# Shaping a nanobody to the helical face of CcmA

The target is CcmA from Salinisphaeraceae, the ATP-binding protein of a heme ABC transporter. The site is a mostly helical surface that mixes hydrophobic side chains with a few charged ones, and the binder is a 113-residue nanobody.

Target sequence: MAWQCSSRRHGQRLRRPACLAGPSFGRAVHRDVLMSSPVMLTAEGLVITRGDRVLLRGFDLSVDPGERVHLKGPNGVGKSTLIKVLCGLRRAEEGRVCWHGTDIRHDPDSYERSLLYIGHENALNPDLSAVENLHSLQAILGCETEGVERALQDAGLKGRMHLPCRKLSAGQRRRAALSRLLSSRHPLWILDEPAAALDAAGRAWLEAMMLAHGEAGGAVLFSAHEPLAEAGCRVVELT

Starting nanobody: QVQLVESGGGLVQPGRSLRLSCAASGYEFAIPLMAWYRQAPGKQRELVASITYYGNTKYADSVKGRFTISRDNGKNTVYLQMNSLKPEDTAVYYCNVLGYNYWGQGTQVTVSS

Predicted starting complex, target first:
Amino acid sequence: MAWQCSSRRHGQRLRRPACLAGPSFGRAVHRDVLMSSPVMLTAEGLVITRGDRVLLRGFDLSVDPGERVHLKGPNGVGKSTLIKVLCGLRRAEEGRVCWHGTDIRHDPDSYERSLLYIGHENALNPDLSAVENLHSLQAILGCETEGVERALQDAGLKGRMHLPCRKLSAGQRRRAALSRLLSSRHPLWILDEPAAALDAAGRAWLEAMMLAHGEAGGAVLFSAHEPLAEAGCRVVELT
Amino acid sequence: QVQLVESGGGLVQPGRSLRLSCAASGYEFAIPLMAWYRQAPGKQRELVASITYYGNTKYADSVKGRFTISRDNGKNTVYLQMNSLKPEDTAVYYCNVLGYNYWGQGTQVTVSS
Repeated sequence: MAWQCSSRRHGQRLRRPACLAGPSFGRAVHRDVLMSSPVMLTAEGLVITRGDRVLLRGFDLSVDPGERVHLKGPNGVGKSTLIKVLCGLRRAEEGRVCWHGTDIRHDPDSYERSLLYIGHENALNPDLSAVENLHSLQAILGCETEGVERALQDAGLKGRMHLPCRKLSAGQRRRAALSRLLSSRHPLWILDEPAAALDAAGRAWLEAMMLAHGEAGGAVLFSAHEPLAEAGCRVVELT
Repeated sequence: QVQLVESGGGLVQPGRSLRLSCAASGYEFAIPLMAWYRQAPGKQRELVASITYYGNTKYADSVKGRFTISRDNGKNTVYLQMNSLKPEDTAVYYCNVLGYNYWGQGTQVTVSS
């Protein structure tokens, strides 16, 4: 949340950080675009702590276009902390995170335009409707608010998007947060436990969205409590 | 439960055209990925074409330039326009949604003189 909010004065004019003019970005890439450096995101020698405890030491990661990367490990191993570091929401003690070879700290606005982060919590005010929540979020991020209602409808909230979020089920609230994926032009998705609270139909929907994003040349990095379809996902085990 | 209804199959002469459609119902979400597969007698089911919610398309090499996939997101309906049909296109054509999770019953396409 906060990471996406910090670029408010750039978001609306710079929504095109997906580096594409529209929904066909994957097609534009596959024939005539030079992909000589396919690596999108790297983590190099990260040392990550929680208080005095070292959670990860010397951690390396790369995420390439089209990949779906599953961060796997026991609760408390540092998945959410690592995700926040990869998003630039938290500093590692050592090492760096690079976007297309550039340290994200040196060009945070470019990275923010390329990243869609959805955290473990939905970040929804329970007294506001899904529409009101997402309009407020998009305004804070400097993103366009057009299409919020369509995305909510397409996430299965038709007829419910104007109810206070306290009236929604946990799964409906999660789908409201995930509706941002439907309007996304960001090449990189980082998703913290995105399937939490979803029933089988919602999980299948989420998996299909991640698959479609990968087929368009985008990349997904996610953590998951339950096994998602791991065919075609690269698993990174955290111990 | 998602239900899929395929239609538009039939018997046609080589060089002619058919348009297949598949309507998905029982699903309150816009479907992120819709596809057509086909299975000829004695062969494995193969991808013919796919299309994402965003309009990105993918085609098998054997049908490129002859087949066009399209969709109507508001109706959760996917179409396959099949031009310049060949006997090799004879197969049962299946609609697939949500990547790999749901399949239709299939519609027969037969191309023969």

Residues are numbered sequentially along each chain, not by an antibody scheme. All structures and outcomes here come from computation, not experiment. Each step mutates the parent sequence, the best design up to that point, and is compared with it.

## CDR1 and CDR3 along the helices

The first step is Phe29Met, and predicted binding goes up. In CDR1, the nanobody's Phe29 lies against the target's Ala155, Gly156, Arg175, Gly202 and Trp205. Methionine keeps Ala155 and Trp205. Losing contacts does not explain a gain, but a flexible hydrophobic chain may fit here more easily than a rigid ring. Met29 is carried forward.

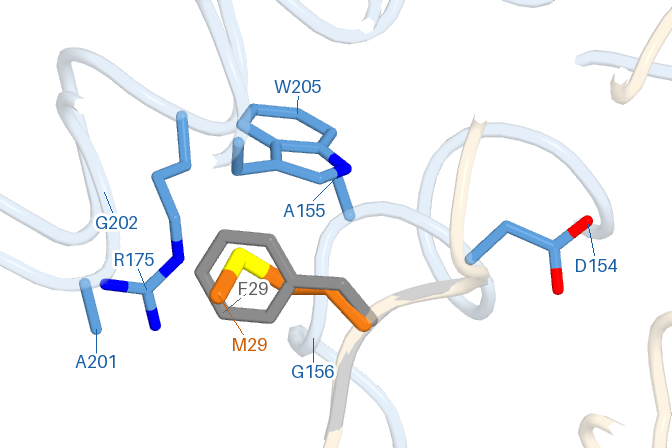
Phe29Met near Ala155 and Trp205, with the old side chain gray, the new one orange and target residues blue. Only one of the repeated predictions is pictured each time, with dashes for its possible hydrogen bonds; the text goes by what most predictions agree on, which may be fewer bonds.

The computed verdict on Leu33Val/Gly99His is detrimental. Position 33 only grazes the target before and after. In CDR3, histidine rests on the target's Ala208 and Leu211, where glycine just brushed Leu211, but the nanobody's Tyr27 loses its contact with Trp205. Added contact in one loop may come at another's expense.

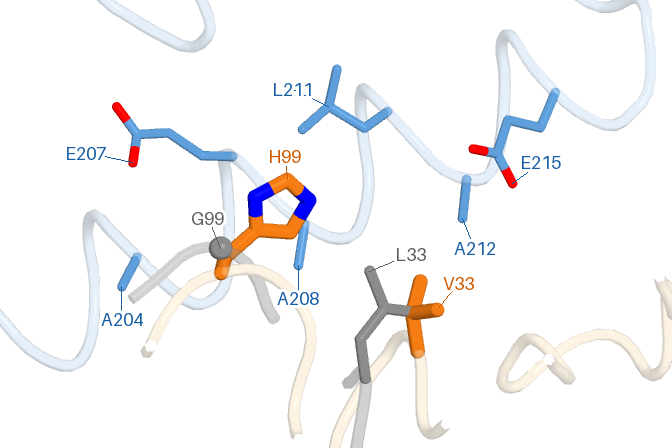
Leu33Val/Gly99His beside the target's Ala208, Leu211 and Ala212.

## The charged residues of the site

Tyr53Leu/Lys58His likely makes the nanobody a much looser binder than its parent. In CDR2, Tyr53 hydrogen-bonds to the target's Asp154 and leans on Leu182, while Lys58 forms a salt bridge with Glu215. Leucine has no hydroxyl and histidine is short and mostly neutral, so both polar links are at risk. The variant has no reliable modelled placement.

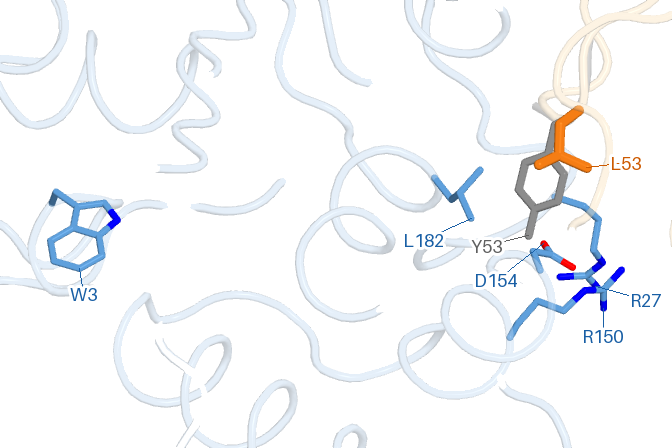
Tyr53Leu near the target's Arg150, Asp154 and Leu182.

With Glu28Ile/Met29Arg, the nanobody is predicted to bind far more weakly, and its position is again uncertain. Isoleucine cannot keep Glu28's salt bridge to the target's Arg175, and arginine brings a charge to Met29's hydrophobic spot by Ala155 and Trp205. Either could contribute.

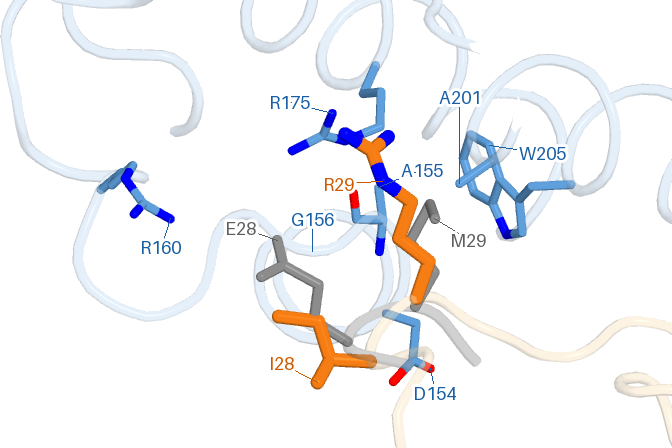
Glu28Ile/Met29Arg laid onto the parent's pose, near the target's Ala155, Arg175 and Trp205.

## CDR2 and the patch around Leu182

When it comes to Tyr54Trp/Tyr100Glu, predicted binding gets much better. Tyr54 hydrogen-bonds to the backbone of the target's Leu181 and touches Leu182 and Ala212. Tryptophan bonds to the Leu182 backbone, keeps that packing and reaches Trp189 and His213, as suits a broad ring with a hydrogen-bond donor.

In CDR3, Glu100 gives up tyrosine's contact with Ala204 and its bond to the Trp205 backbone, while Lys58 settles against Glu215. The contacts point to Trp54, though this step cannot separate the mutations. Both join the parent sequence.

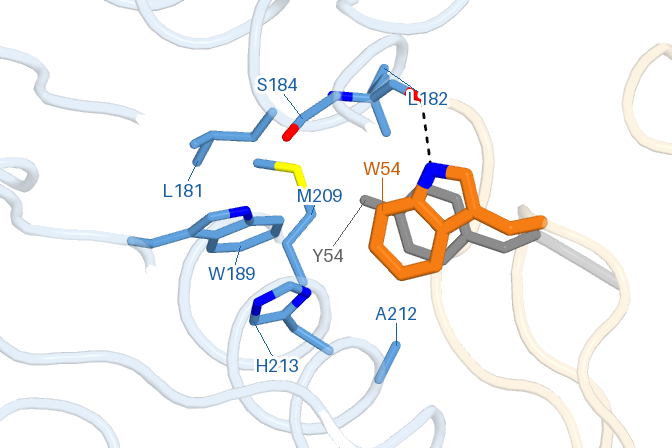
Tyr54Trp among the target's Leu181, Leu182, Trp189, Ala212 and His213.

For Thr52Trp/Gly55Trp, predicted binding drops steeply. Trp52 adds the target's Leu211 to threonine's contact with Ala212. Trp55 meets the target's Phe25 and Gly26, where glycine only skimmed Arg31. Meanwhile the nanobody's Asn56 and Lys58 lose Ala216 and Glu215, suggesting that the extra bulk pries CDR2 off the helix.

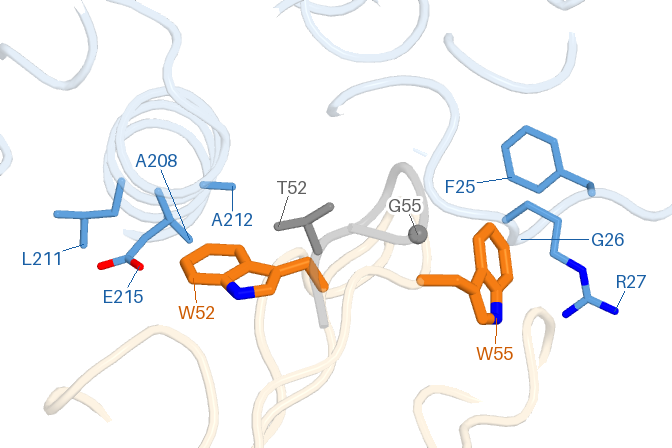
Thr52Trp/Gly55Trp near the target's Phe25, Gly26, Leu211 and Ala212.

## CDR1 between Asp154 and Trp205

Glu28Gly/Leu98Val comes out as inconsequential for predicted binding, so the parent stays. Glycine loses the salt bridge to the target's Arg175 and most contact with Gly156. Position 98 trades light contact with Ala204 and Ala208 for light contact with Leu211. The pose shifts, bringing the nanobody's Leu33 onto Leu211 and taking Lys58 off Glu215. The Arg175 bridge appears dispensable, which casts more suspicion on Met29Arg earlier.

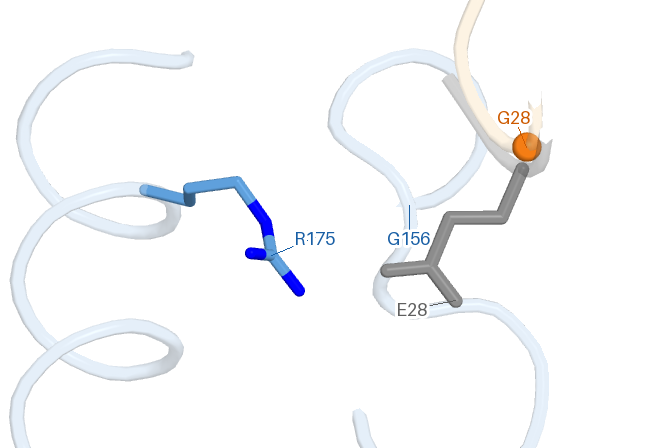
Glu28Gly beside the target's Gly156 and Arg175.

Ala30Asp/Gly55Tyr is expected to make a far looser binder, and no dependable pose emerges. Ala30 sits against the target's Asp154, with backbone hydrogen bonds to Asp154's main chain and to Trp205. Aspartate would put like charges together, while tyrosine adds bulk where Gly55 hardly reaches the target.

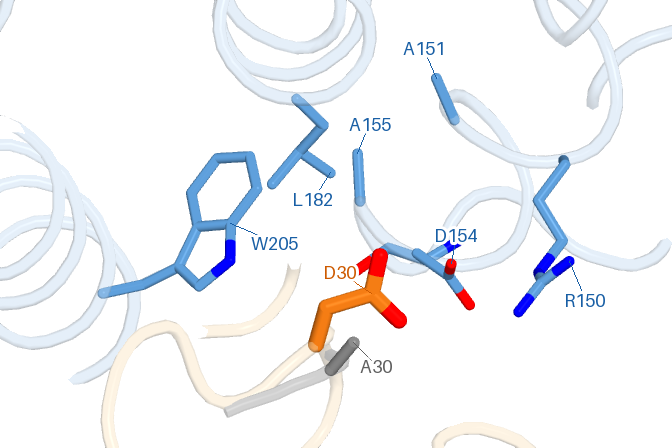
Ala30Asp laid onto the parent's pose, near the target's Asp154 and Trp205.

The Pro32Val variant binds far more weakly in the model. Proline nestles against the target's Trp205, Ala208 and Met209. With valine, the nanobody adopts a different pose in which this residue merely grazes Leu89 and Arg90. Branching next to the backbone may suit the loop or its seat poorly.

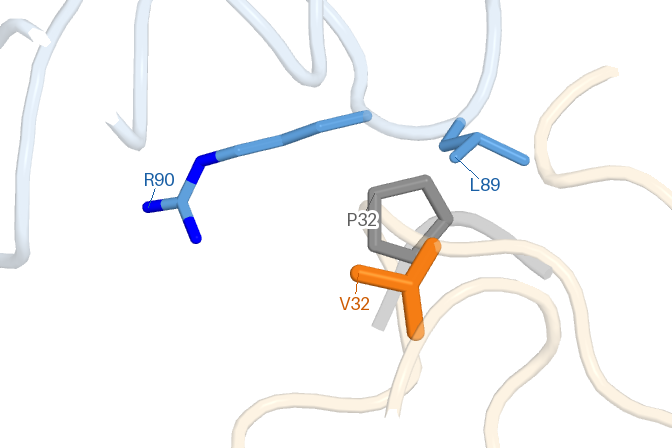
Pro32Val near the target's Leu89 and Arg90, with the old binder laid onto the new pose.

## Position 54 and the Trp189 surface

With Met29Tyr/Trp54Val, predicted binding gets much worse. Tyr29 keeps methionine's partners, Ala155 and Trp205. Val54 leaves Leu182, Trp189, Ala212 and His213, instead touching the target's Ser183 and making a backbone hydrogen bond with Arg185. The pose shifts, and new contacts from the nanobody's Leu33, Tyr53 and Lys58 come with the loss of Ala30's bond to Trp205 and Thr52's contact with Ala212. Valine is probably too small, though Tyr29 may share the blame.

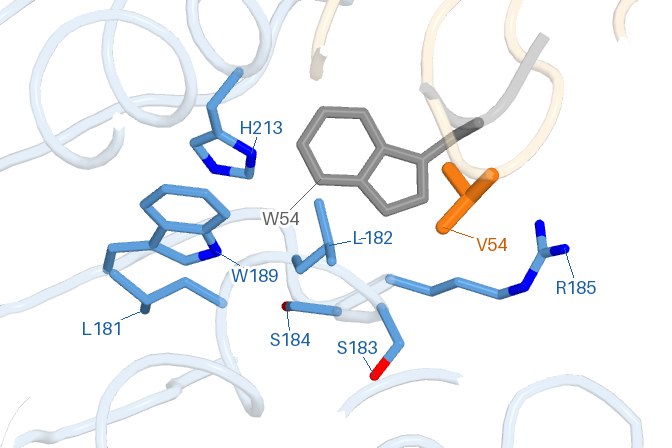
Trp54Val near the target's Leu182, Ser183, Arg185 and Trp189.

Trp54Asn on its own sends predicted binding sharply down, leaving the nanobody without a convincing placement. Asparagine can donate a hydrogen bond but cannot cover Leu182, Trp189 and Ala212 as tryptophan does. The large ring itself seems to matter.

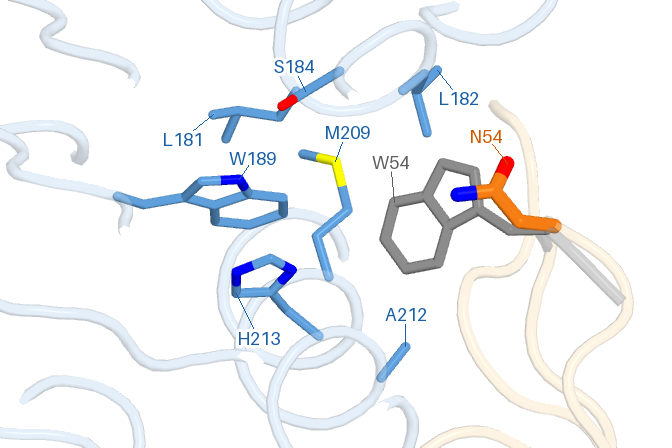
Trp54Asn laid onto the parent's pose, among the target's Leu182, Trp189 and Ala212.

## The loops over Ala208

The computed verdict on Leu98Lys/Gly99Ala is beneficial. Lys98, like leucine, only skims the target. Ala99 rests on the target's Ala208, where glycine had no consistent partner. The pose shifts so that the nanobody's Leu33 meets Leu211 and Glu100 meets Ala204. A methyl group plausibly seats CDR3 more snugly, though neither mutation is tested alone. Both are carried forward.

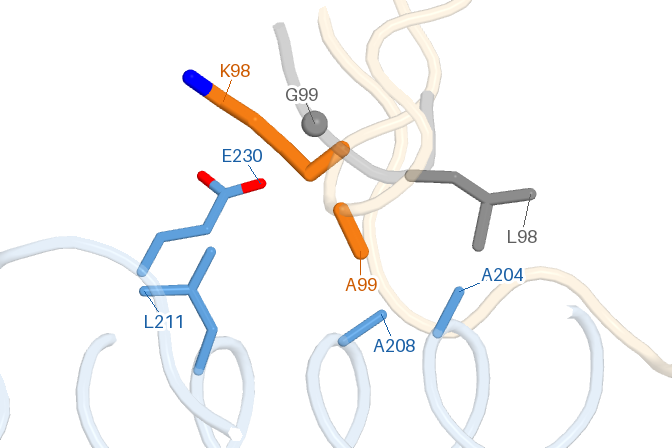
Leu98Lys/Gly99Ala near the target's Ala204, Ala208 and Leu211.

Pro32Met/Ala99Val likely makes the nanobody neither tighter nor looser, and the parent is retained. Met32 keeps proline's partners and adds the target's Leu182, while Val99 extends from Ala208 to Glu207 and Glu230. The nanobody's Met29 also gains Arg175, and Trp54 gains Met209. These additions bring no clear benefit, but they show that position 32 need not be proline.

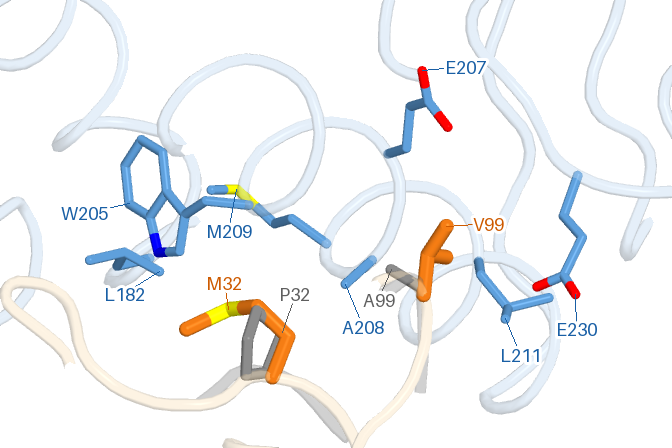
Pro32Met/Ala99Val near the target's Leu182, Trp205, Ala208 and Met209.

## Around Leu182 and Asp154

Tyr27Phe/Trp54Glu is predicted to bind far more weakly than the parent. Phe27 loses tyrosine's faint contact with the target's Ala201 and Trp205. Glu54 touches Ser183, giving up the hydrophobic patch and the bonds to the Leu181 and Leu182 backbones. Contacts gained by the nanobody's Met29 and Leu33 do not compensate. Losing the ring is the likelier cause, in keeping with valine and asparagine.

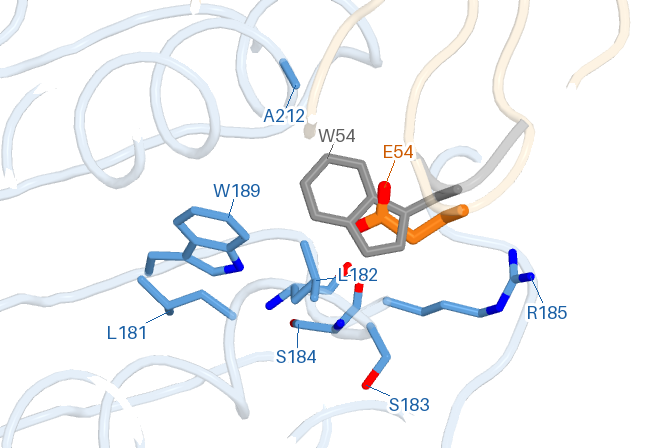
Trp54Glu near the target's Leu181, Leu182, Ser183 and Trp189.

As for Tyr53Phe, predicted binding gets worse. The ring still lies against the target's Asp154 and Leu182, but the hydrogen bond to Asp154 is gone. Since only the hydroxyl changes, that bond probably accounts for the difference.

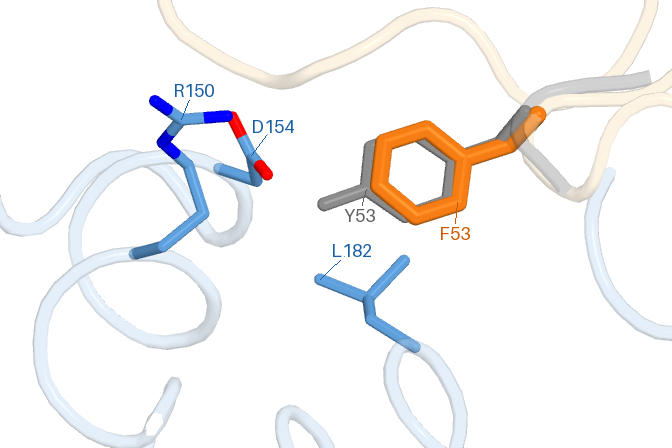
Tyr53Phe beside the target's Asp154 and Leu182.

With Ala30Asp alone, predicted binding falls steeply and the pose cannot be pinned down. This mutation is thus harmful even without Gly55Tyr. Alanine lets the backbone approach the target's Asp154 and Trp205, whereas aspartate probably brings both crowding and repulsion.

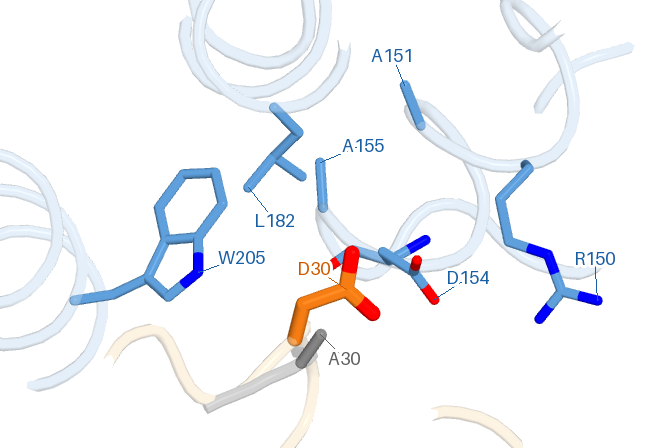
Ala30Asp laid onto the parent's pose, near the target's Asp154, Ala155 and Trp205.

## What CcmA wants from a binder

The best design carries Phe29Met/Tyr54Trp/Leu98Lys/Gly99Ala/Tyr100Glu. Its interface is modelled with confidence, and it is predicted to bind far better than the starting nanobody.

Final nanobody: QVQLVESGGGLVQPGRSLRLSCAASGYEMAIPLMAWYRQAPGKQRELVASITYWGNTKYADSVKGRFTISRDNGKNTVYLQMNSLKPEDTAVYYCNVKAENYWGQGTQVTVSS

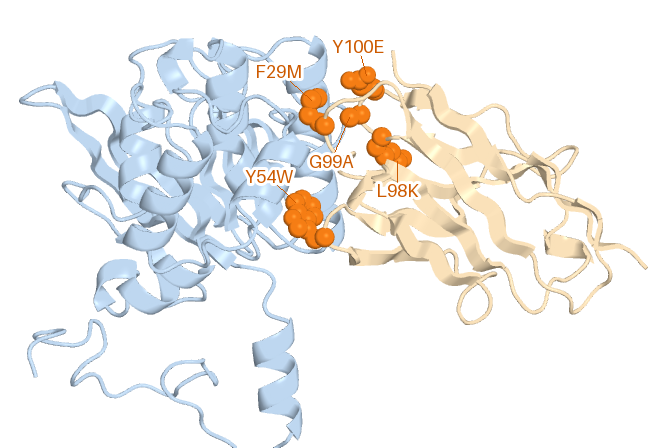
The final complex, with the target pale blue, the nanobody pale orange and side chains that differ from the start as orange spheres.

In CDR2, the predictions favor tryptophan at 54, covering the target's Leu182, Trp189 and Ala212 while bonding to the backbone, and tyrosine at 53, offering its hydroxyl to Asp154. In CDR1, they favor methionine at 29 and alanine at 30 beside Trp205, and proline or possibly methionine at 32. In CDR3, a small hydrophobic residue at 99 appears to suit Ala208, while the nanobody's positions 28 and 98 look more forgiving.

They disfavor aspartate at 30, valine at 32, smaller non-aromatic residues at 54 and, less certainly, arginine at 29 or bulky rings at 52 and 55. Extra contact offers little predicted benefit when it disturbs the fit against Asp154, Leu182 and the Trp205 helix.